# Shaping a minibinder for a Flavobacterium DUF835 protein

A tryptophan, with a tyrosine beside it, sits in a loop of the target, a DUF835 domain-containing protein from Flavobacterium. The binder is a helical miniprotein of 72 residues. All structures and binding effects here are model predictions, so experiments could show something different.

Target sequence: MNLFEECIEVLGESARVLDKTETDIVFKKFENSVPITWYGRIDWENLNDFEEIQNSKEILNHIRAEDKCLVLWNDMSLPVIETTVASFLENIDDVLEVSFDTWLVVNSKNVIIEFFHDRLIKLVKTNYGLLG

Starting binder: MRRREKMAKYLYRAEEIIEEVESEELRRELFSLFLEIFRPSFQNVVDSEEDYEKYFDEFIKEFKEIMKEAEQ

Backbone model:
Amino acid sequence: MNLFEECIEVLGESARVLDKTETDIVFKKFENSVPITWYGRIDWENLNDFEEIQNSKEILNHIRAEDKCLVLWNDMSLPVIETTVASFLENIDDVLEVSFDTWLVVNSKNVIIEFFHDRLIKLVKTNYGLLG
Amino acid sequence: MRRREKMAKYLYRAEEIIEEVESEELRRELFSLFLEIFRPSFQNVVDSEEDYEKYFDEFIKEFKEIMKEAEQ
């Protein structure tokens, strides 16, 4: 069982795995919402206003535990999953082990969070919410 | 220590090598190759420094072959 499958097992009923069409739409929107570097991460140097987060629980200063979120892994072979912020935080180690880098997208708050491979966390509030 | 933390040094080493490549298109291809070579570390039970070193050596070998072809 690979790490993605282990993650899905741990999340259980709280996670919905998006199909390929849904996954492609989510990534296209993600890539249109923020600049992306050649190594596939958000280009923070070309964003004017972002915040560094010191630990994962501090994301609750910006989003709510009951919010739905999308988990995007930096691996084009993997689908996007939908879960709650609470479930993500409860199982964060299993989620983050699936790939080098992971993004959490919270559409209800127009927030995108990048979890770096070396524990660095950065958060940006997008202007693309309902208008984009 | 988590697997991705153990593997992070290889990611940084690959990025440093690839960053020196002048072509952005080639940099993207080389980074994709690195991720493909390391994918087994995320998709199965591989979790040893010896395996990570072997994957990185494979990346270096492929990198050198690609750069030789690009010089032609």

The starting binder, which the model cannot place confidently on the target, is the first working design. Each variant is built on the working design and replaces it only by outperforming it.

## 1. Positions 35 and 42

What follows from changing L to N at position 35 and F to W at position 42?

The variant underperforms in silico, so the start stays. Neither design docks convincingly, leaving no contacts to explain these second-helix changes.

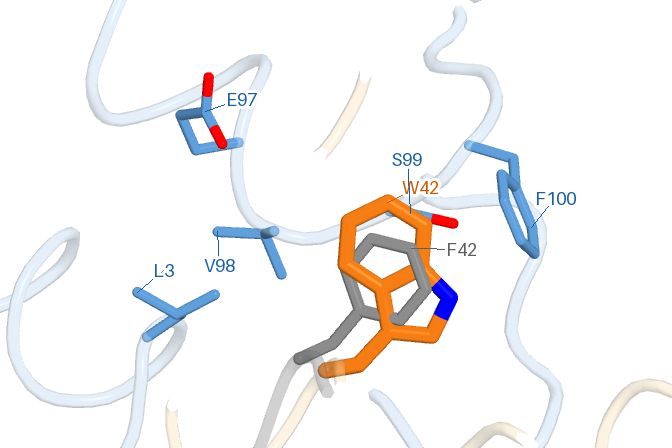
F to W at position 42 near target L3, V98 and F100, with the old side chain gray, the new one orange and target residues blue. The close-ups each come from a single predicted structure, whose polar contacts are dashed; the description keeps to bonds found in a majority of the models.

## 2. Positions 19 and 32

How does the binder fare with E to A at position 19 and S to R at position 32?

Binding is predicted to strengthen greatly, and both changes are kept. A confident pose appears, with A19 in the first helix against target W38, while R32 finds no lasting partner. A small, uncharged side chain may suit that ring better than glutamate, though neither change is tested alone.

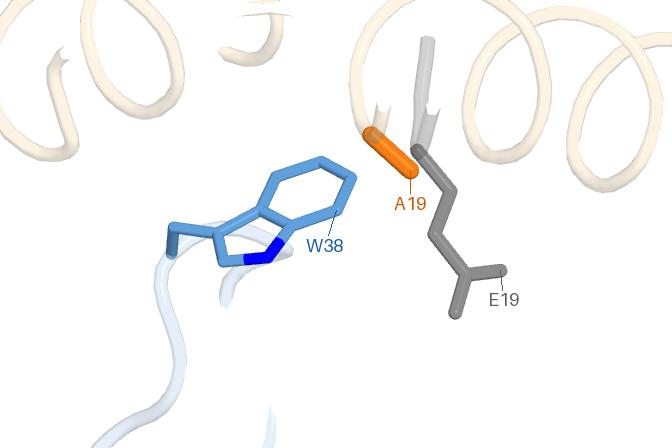
E to A at position 19, with target W38.

## 3. Positions 8, 29 and 31

What about A to I at position 8, E to I at position 29 and F to M at position 31?

This variant outperforms in silico and becomes the working design. A8 only grazes target F100 and H117, whereas the larger I8 rests against both, plausibly filling a gap. Position 31 retains target W38 and Y39, and 29 stays off the interface. Binder R2 also shifts its salt bridge from target D93 to D94. Credit cannot be divided among the changes.

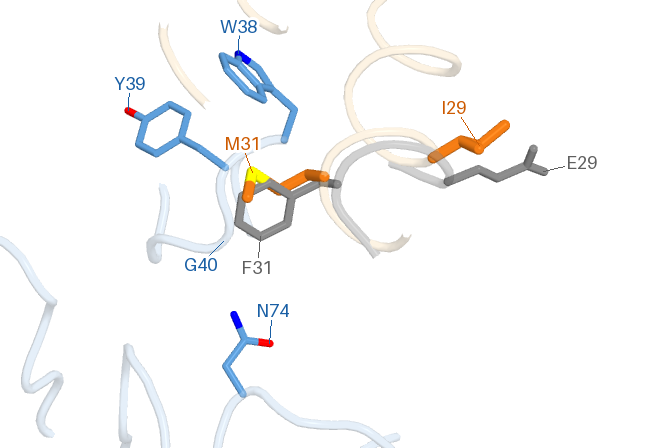
F to M at position 31 and E to I at position 29, with target W38 and Y39.

## 4. Positions 4 and 19

What is the effect of R to Q at position 4 with A to V at position 19?

The pair is predicted to weaken binding. R4 hydrogen-bonds to the target backbone at L96, S99 and F100 and lies against E97 and F100. The shorter Q4 still bonds to backbone but loses that packing, a possible cause. V19 meets target W38 as alanine does.

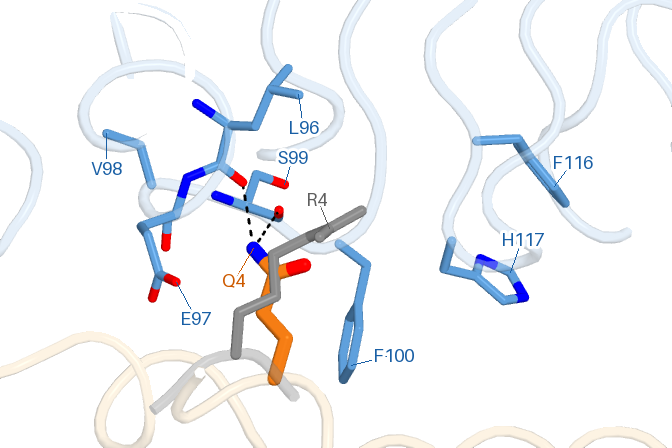
R to Q at position 4, with target L96 through F100.

## 5. Positions 2 and 42

What happens with R to Y at position 2 and F to L at position 42?

Predicted binding weakens sharply, and the pose moves. Neutral Y2 cannot replace arginine's salt bridge to target D94. F42 nestles among target L3, V98, S99 and F100 and bonds to L3 backbone to backbone, while L42 holds none of them. Either loss could matter.

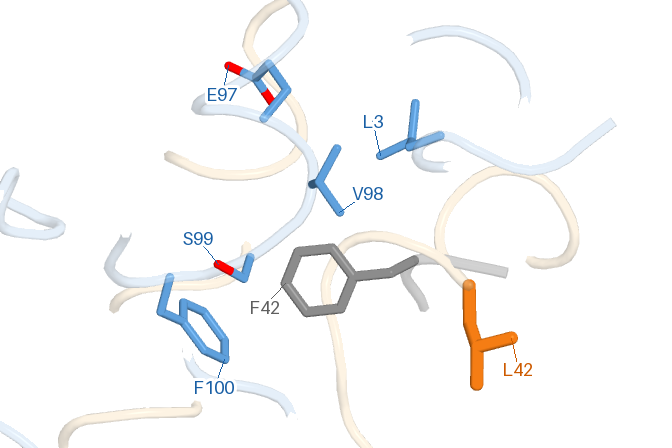
F to L at position 42, with target L3, V98, S99 and F100.

## 6. Positions 7, 27 and 42

How do M to E at position 7, R to K at position 27 and F to L at position 42 combine?

The result underperforms badly in silico. E7 still touches target F100, though it brings a charge to a nonpolar ring, and K27 retains target W38. L42 again loses the contacts phenylalanine makes.

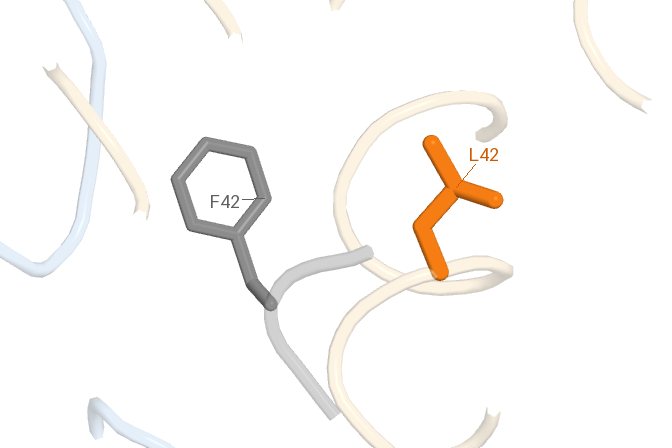
F to L at position 42, with the old binder overlaid on the new pose and no target residue near enough to draw.

## 7. Positions 3 and 28

Where do R to H at position 3 and R to S at position 28 lead?

They are predicted to weaken binding greatly. H3 gives up arginine's packing on target L3. S28 still touches target W38 but no longer hydrogen-bonds to the backbone of I36 and T37, probably because serine lacks the reach.

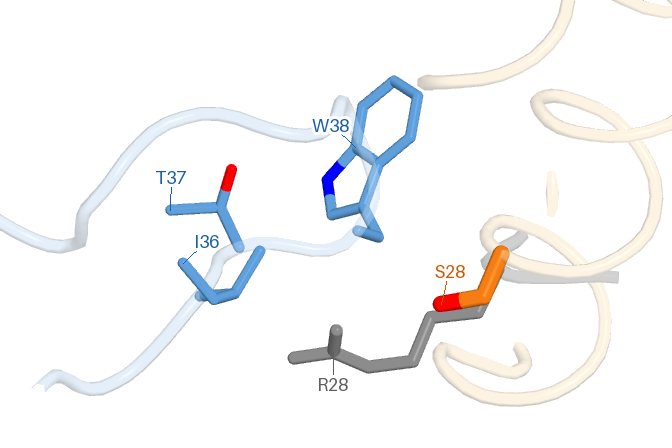
R to S at position 28, with target I36, T37 and W38.

## 8. Positions 12, 24 and 35

What comes of Y to E at position 12, E to R at position 24 and L to K at position 35?

The variant falls far behind in silico and has no reliable pose. In the working design, Y12 leans on target H117 and L35 on target F100, while E24 only skims W38. Putting charges at the first two may spoil their packing.

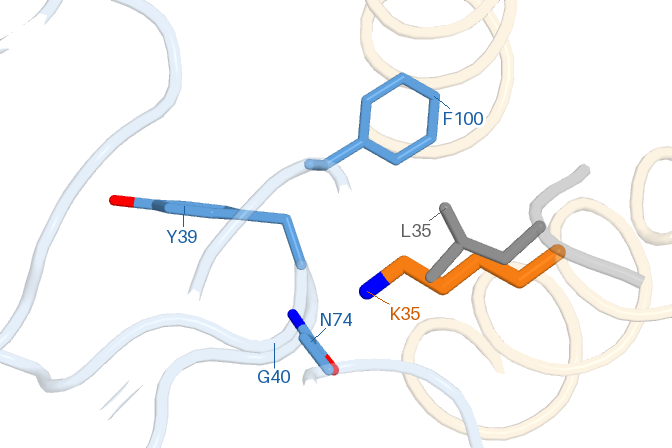
L to K at position 35, with target Y39, N74 and F100.

## 9. Positions 27 and 42

What if R to K at position 27 and F to L at position 42 are the only changes?

Predicted binding again weakens severely, so variant 6 did not need E7 to suffer. K27 stays on target W38, but L42 retains only target F100, and binder R2 lets go of its acidic partners. Leucine seems too small to substitute for the ring, although K27 may contribute.

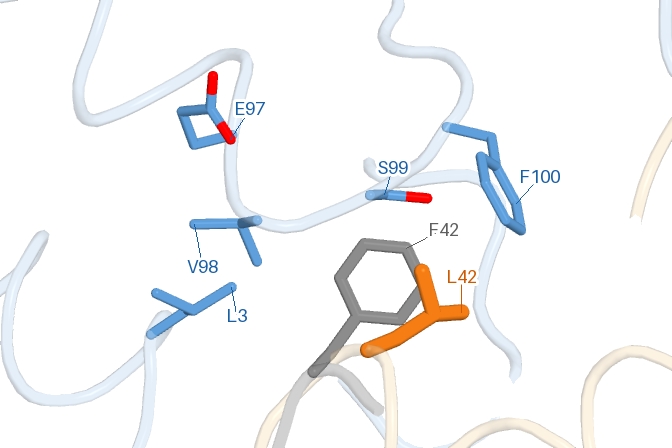
F to L at position 42, with target L3, V98 and F100.

## 10. Positions 3, 4 and 43

How does the design respond to R to M at position 3, R to L at position 4 and Q to M at position 43?

It underperforms in silico. M3 loses target L3, and L4 keeps F100 but has no side-chain donors for the target backbone. M43 settles against target N2, apparently too little compensation.

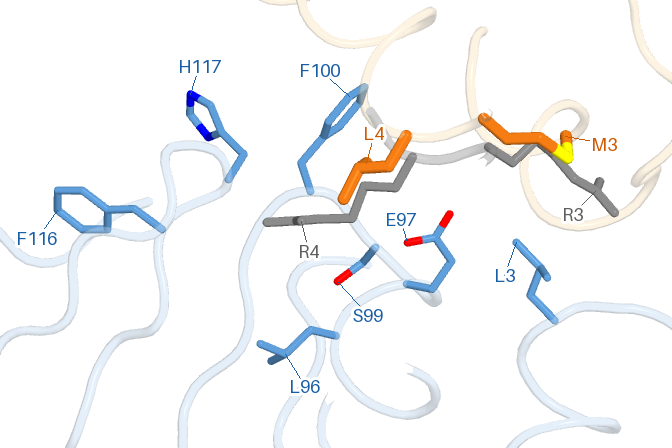
R to L at position 4 and R to M at position 3, with target L3, L96, E97 and F100.

## 11. Positions 5 and 12

What do E to R at position 5 and Y to W at position 12 do?

A large weakening of binding is predicted. W12 adds a hydrogen bond to target H117 and reaches D118. However, R5 replaces a salt bridge to target R119 with neighboring positive charges, and that repulsion may outweigh the additions.

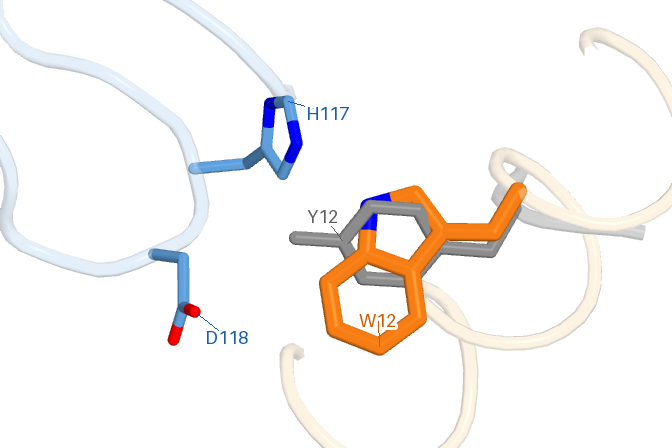
Y to W at position 12, with target H117 and D118.

## 12. Positions 15 and 31

What results from E to R at position 15 and M to F at position 31?

The pair is predicted to strengthen binding and is carried forward. R15 preserves glutamate's hydrogen bond to target H117 and also lies against target Y39, as arginine often does with aromatic rings. The restored F31 meets target W38 and Y39, like methionine. Either change may help.

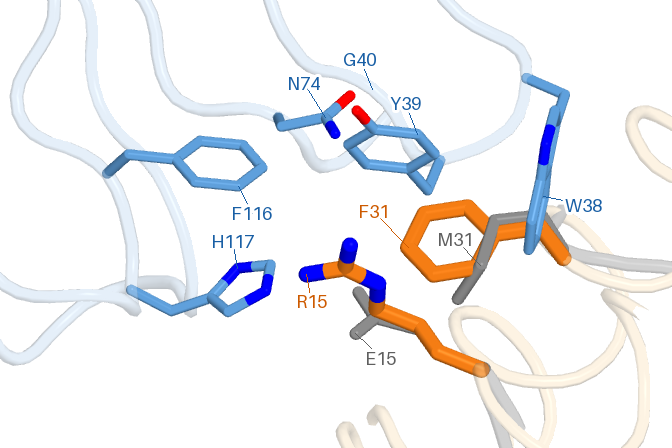
E to R at position 15 and M to F at position 31, with target W38, Y39 and H117.

## 13. Positions 7, 35 and 45

What about M to A at position 7, L to R at position 35 and V to P at position 45?

This combination underperforms in silico. R35 leaves target F100 to hydrogen-bond with N74 and S99, and binder F38 loses F100 too. A7 keeps that ring, and position 45 still just brushes target M1. The polar bonds seem a poor trade for nonpolar packing.

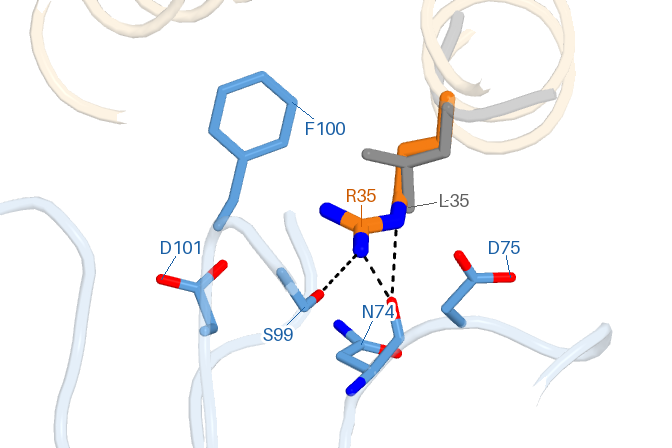
L to R at position 35, with target N74, S99 and F100.

## 14. Positions 31 and 52

How do F to M at position 31 and Y to L at position 52 fare?

Predicted binding weakens greatly. M31 retains target W38 and Y39, and position 52, in the third helix, has no stable target contact either way. Binder R2 and R3 lose packing, but the local contacts do not explain the drop.

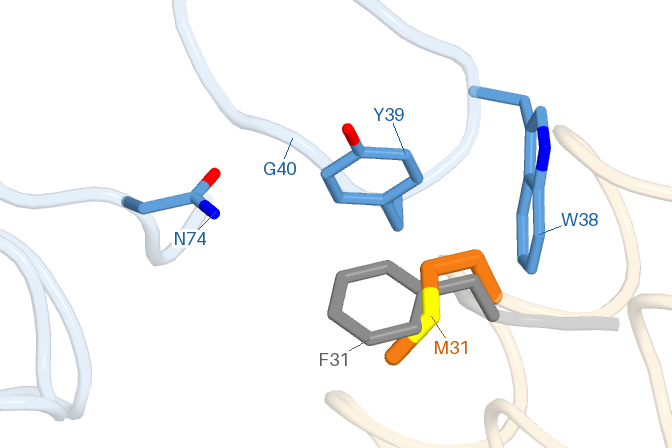
F to M at position 31, with target W38 and Y39.

## 15. Positions 35 and 39

What follows from L to R at position 35 with R to M at position 39?

In silico, the variant underperforms by a wide margin, and its pose shifts. R35 again swaps target F100 for the N74 backbone. M39 finds F100 but forfeits arginine's salt bridge to target D75 and hydrogen bond to S77, which may help orient the helix.

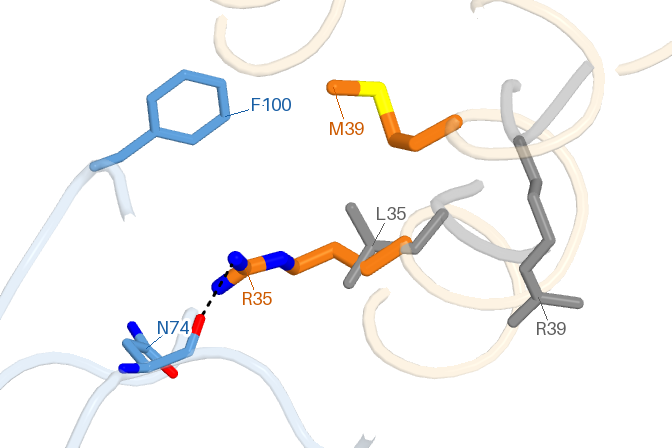
R to M at position 39 and L to R at position 35, with target N74 and F100 and the old binder overlaid on the new pose.

## 16. Positions 35 and 43

What happens when L to R at position 35 accompanies Q to N at position 43?

Much weaker binding is predicted, with a displaced pose. N43, like glutamine, makes only glancing contacts near target N2 and S77. R35 once more abandons target F100 for N74, making it the likelier cause.

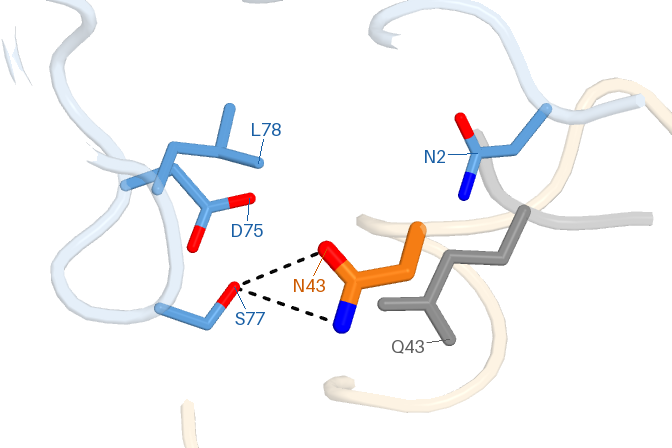
Q to N at position 43, with target N2, D75, S77 and L78.

## 17. Positions 31, 39 and 42

What is the effect of F to I at position 31, R to M at position 39 and F to L at position 42?

The variant underperforms heavily in silico and cannot be placed with confidence. It removes the ring on target W38 and Y39, the charge facing D75 and the ring beside L3, plausibly loosening the whole second helix.

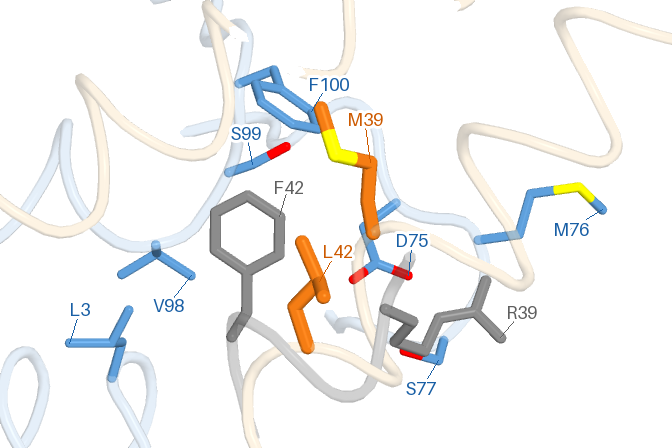
F to L at position 42 and R to M at position 39, overlaid on the earlier pose with target L3, D75, S77 and F100.

## The resulting design

Variant 12 is the best overall and far outperforms the start in silico, with a confidently modelled interface. Its new residues are I8, R15, A19, I29 and R32.

Final binder: MRRREKMIKYLYRAREIIAEVESEELRRILFRLFLEIFRPSFQNVVDSEEDYEKYFDEFIKEFKEIMKEAEQ

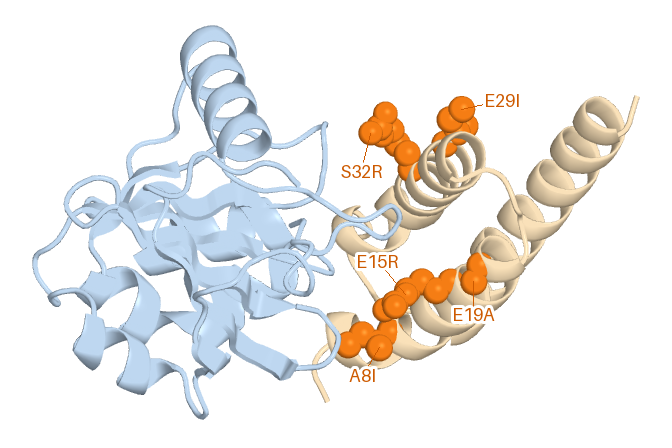
The final complex, with the target pale blue, the binder pale orange and side chains that differ from the start as orange spheres.

## What this target wants

Because changes always come in groups, individual preferences are inferences. The predictions favor nonpolar cover for target F100 from binder M7, I8, L11, F34, L35 and F38, with the aromatic F42 also reaching target L3 and V98. Around target W38 and Y39, they favor a small A19, alongside I18, R27 and F31, with R15 spanning Y39 and H117.

They also favor long, positive side chains on the binder: R2 for target D94, R39 for D75, and R4 and R28 for exposed backbone. Binder position 5 appears best left acidic, facing target R119.

The predictions argue against leucine at 42, polar or charged residues at 35, a positive charge at 5, and shortening or neutralizing those arginines.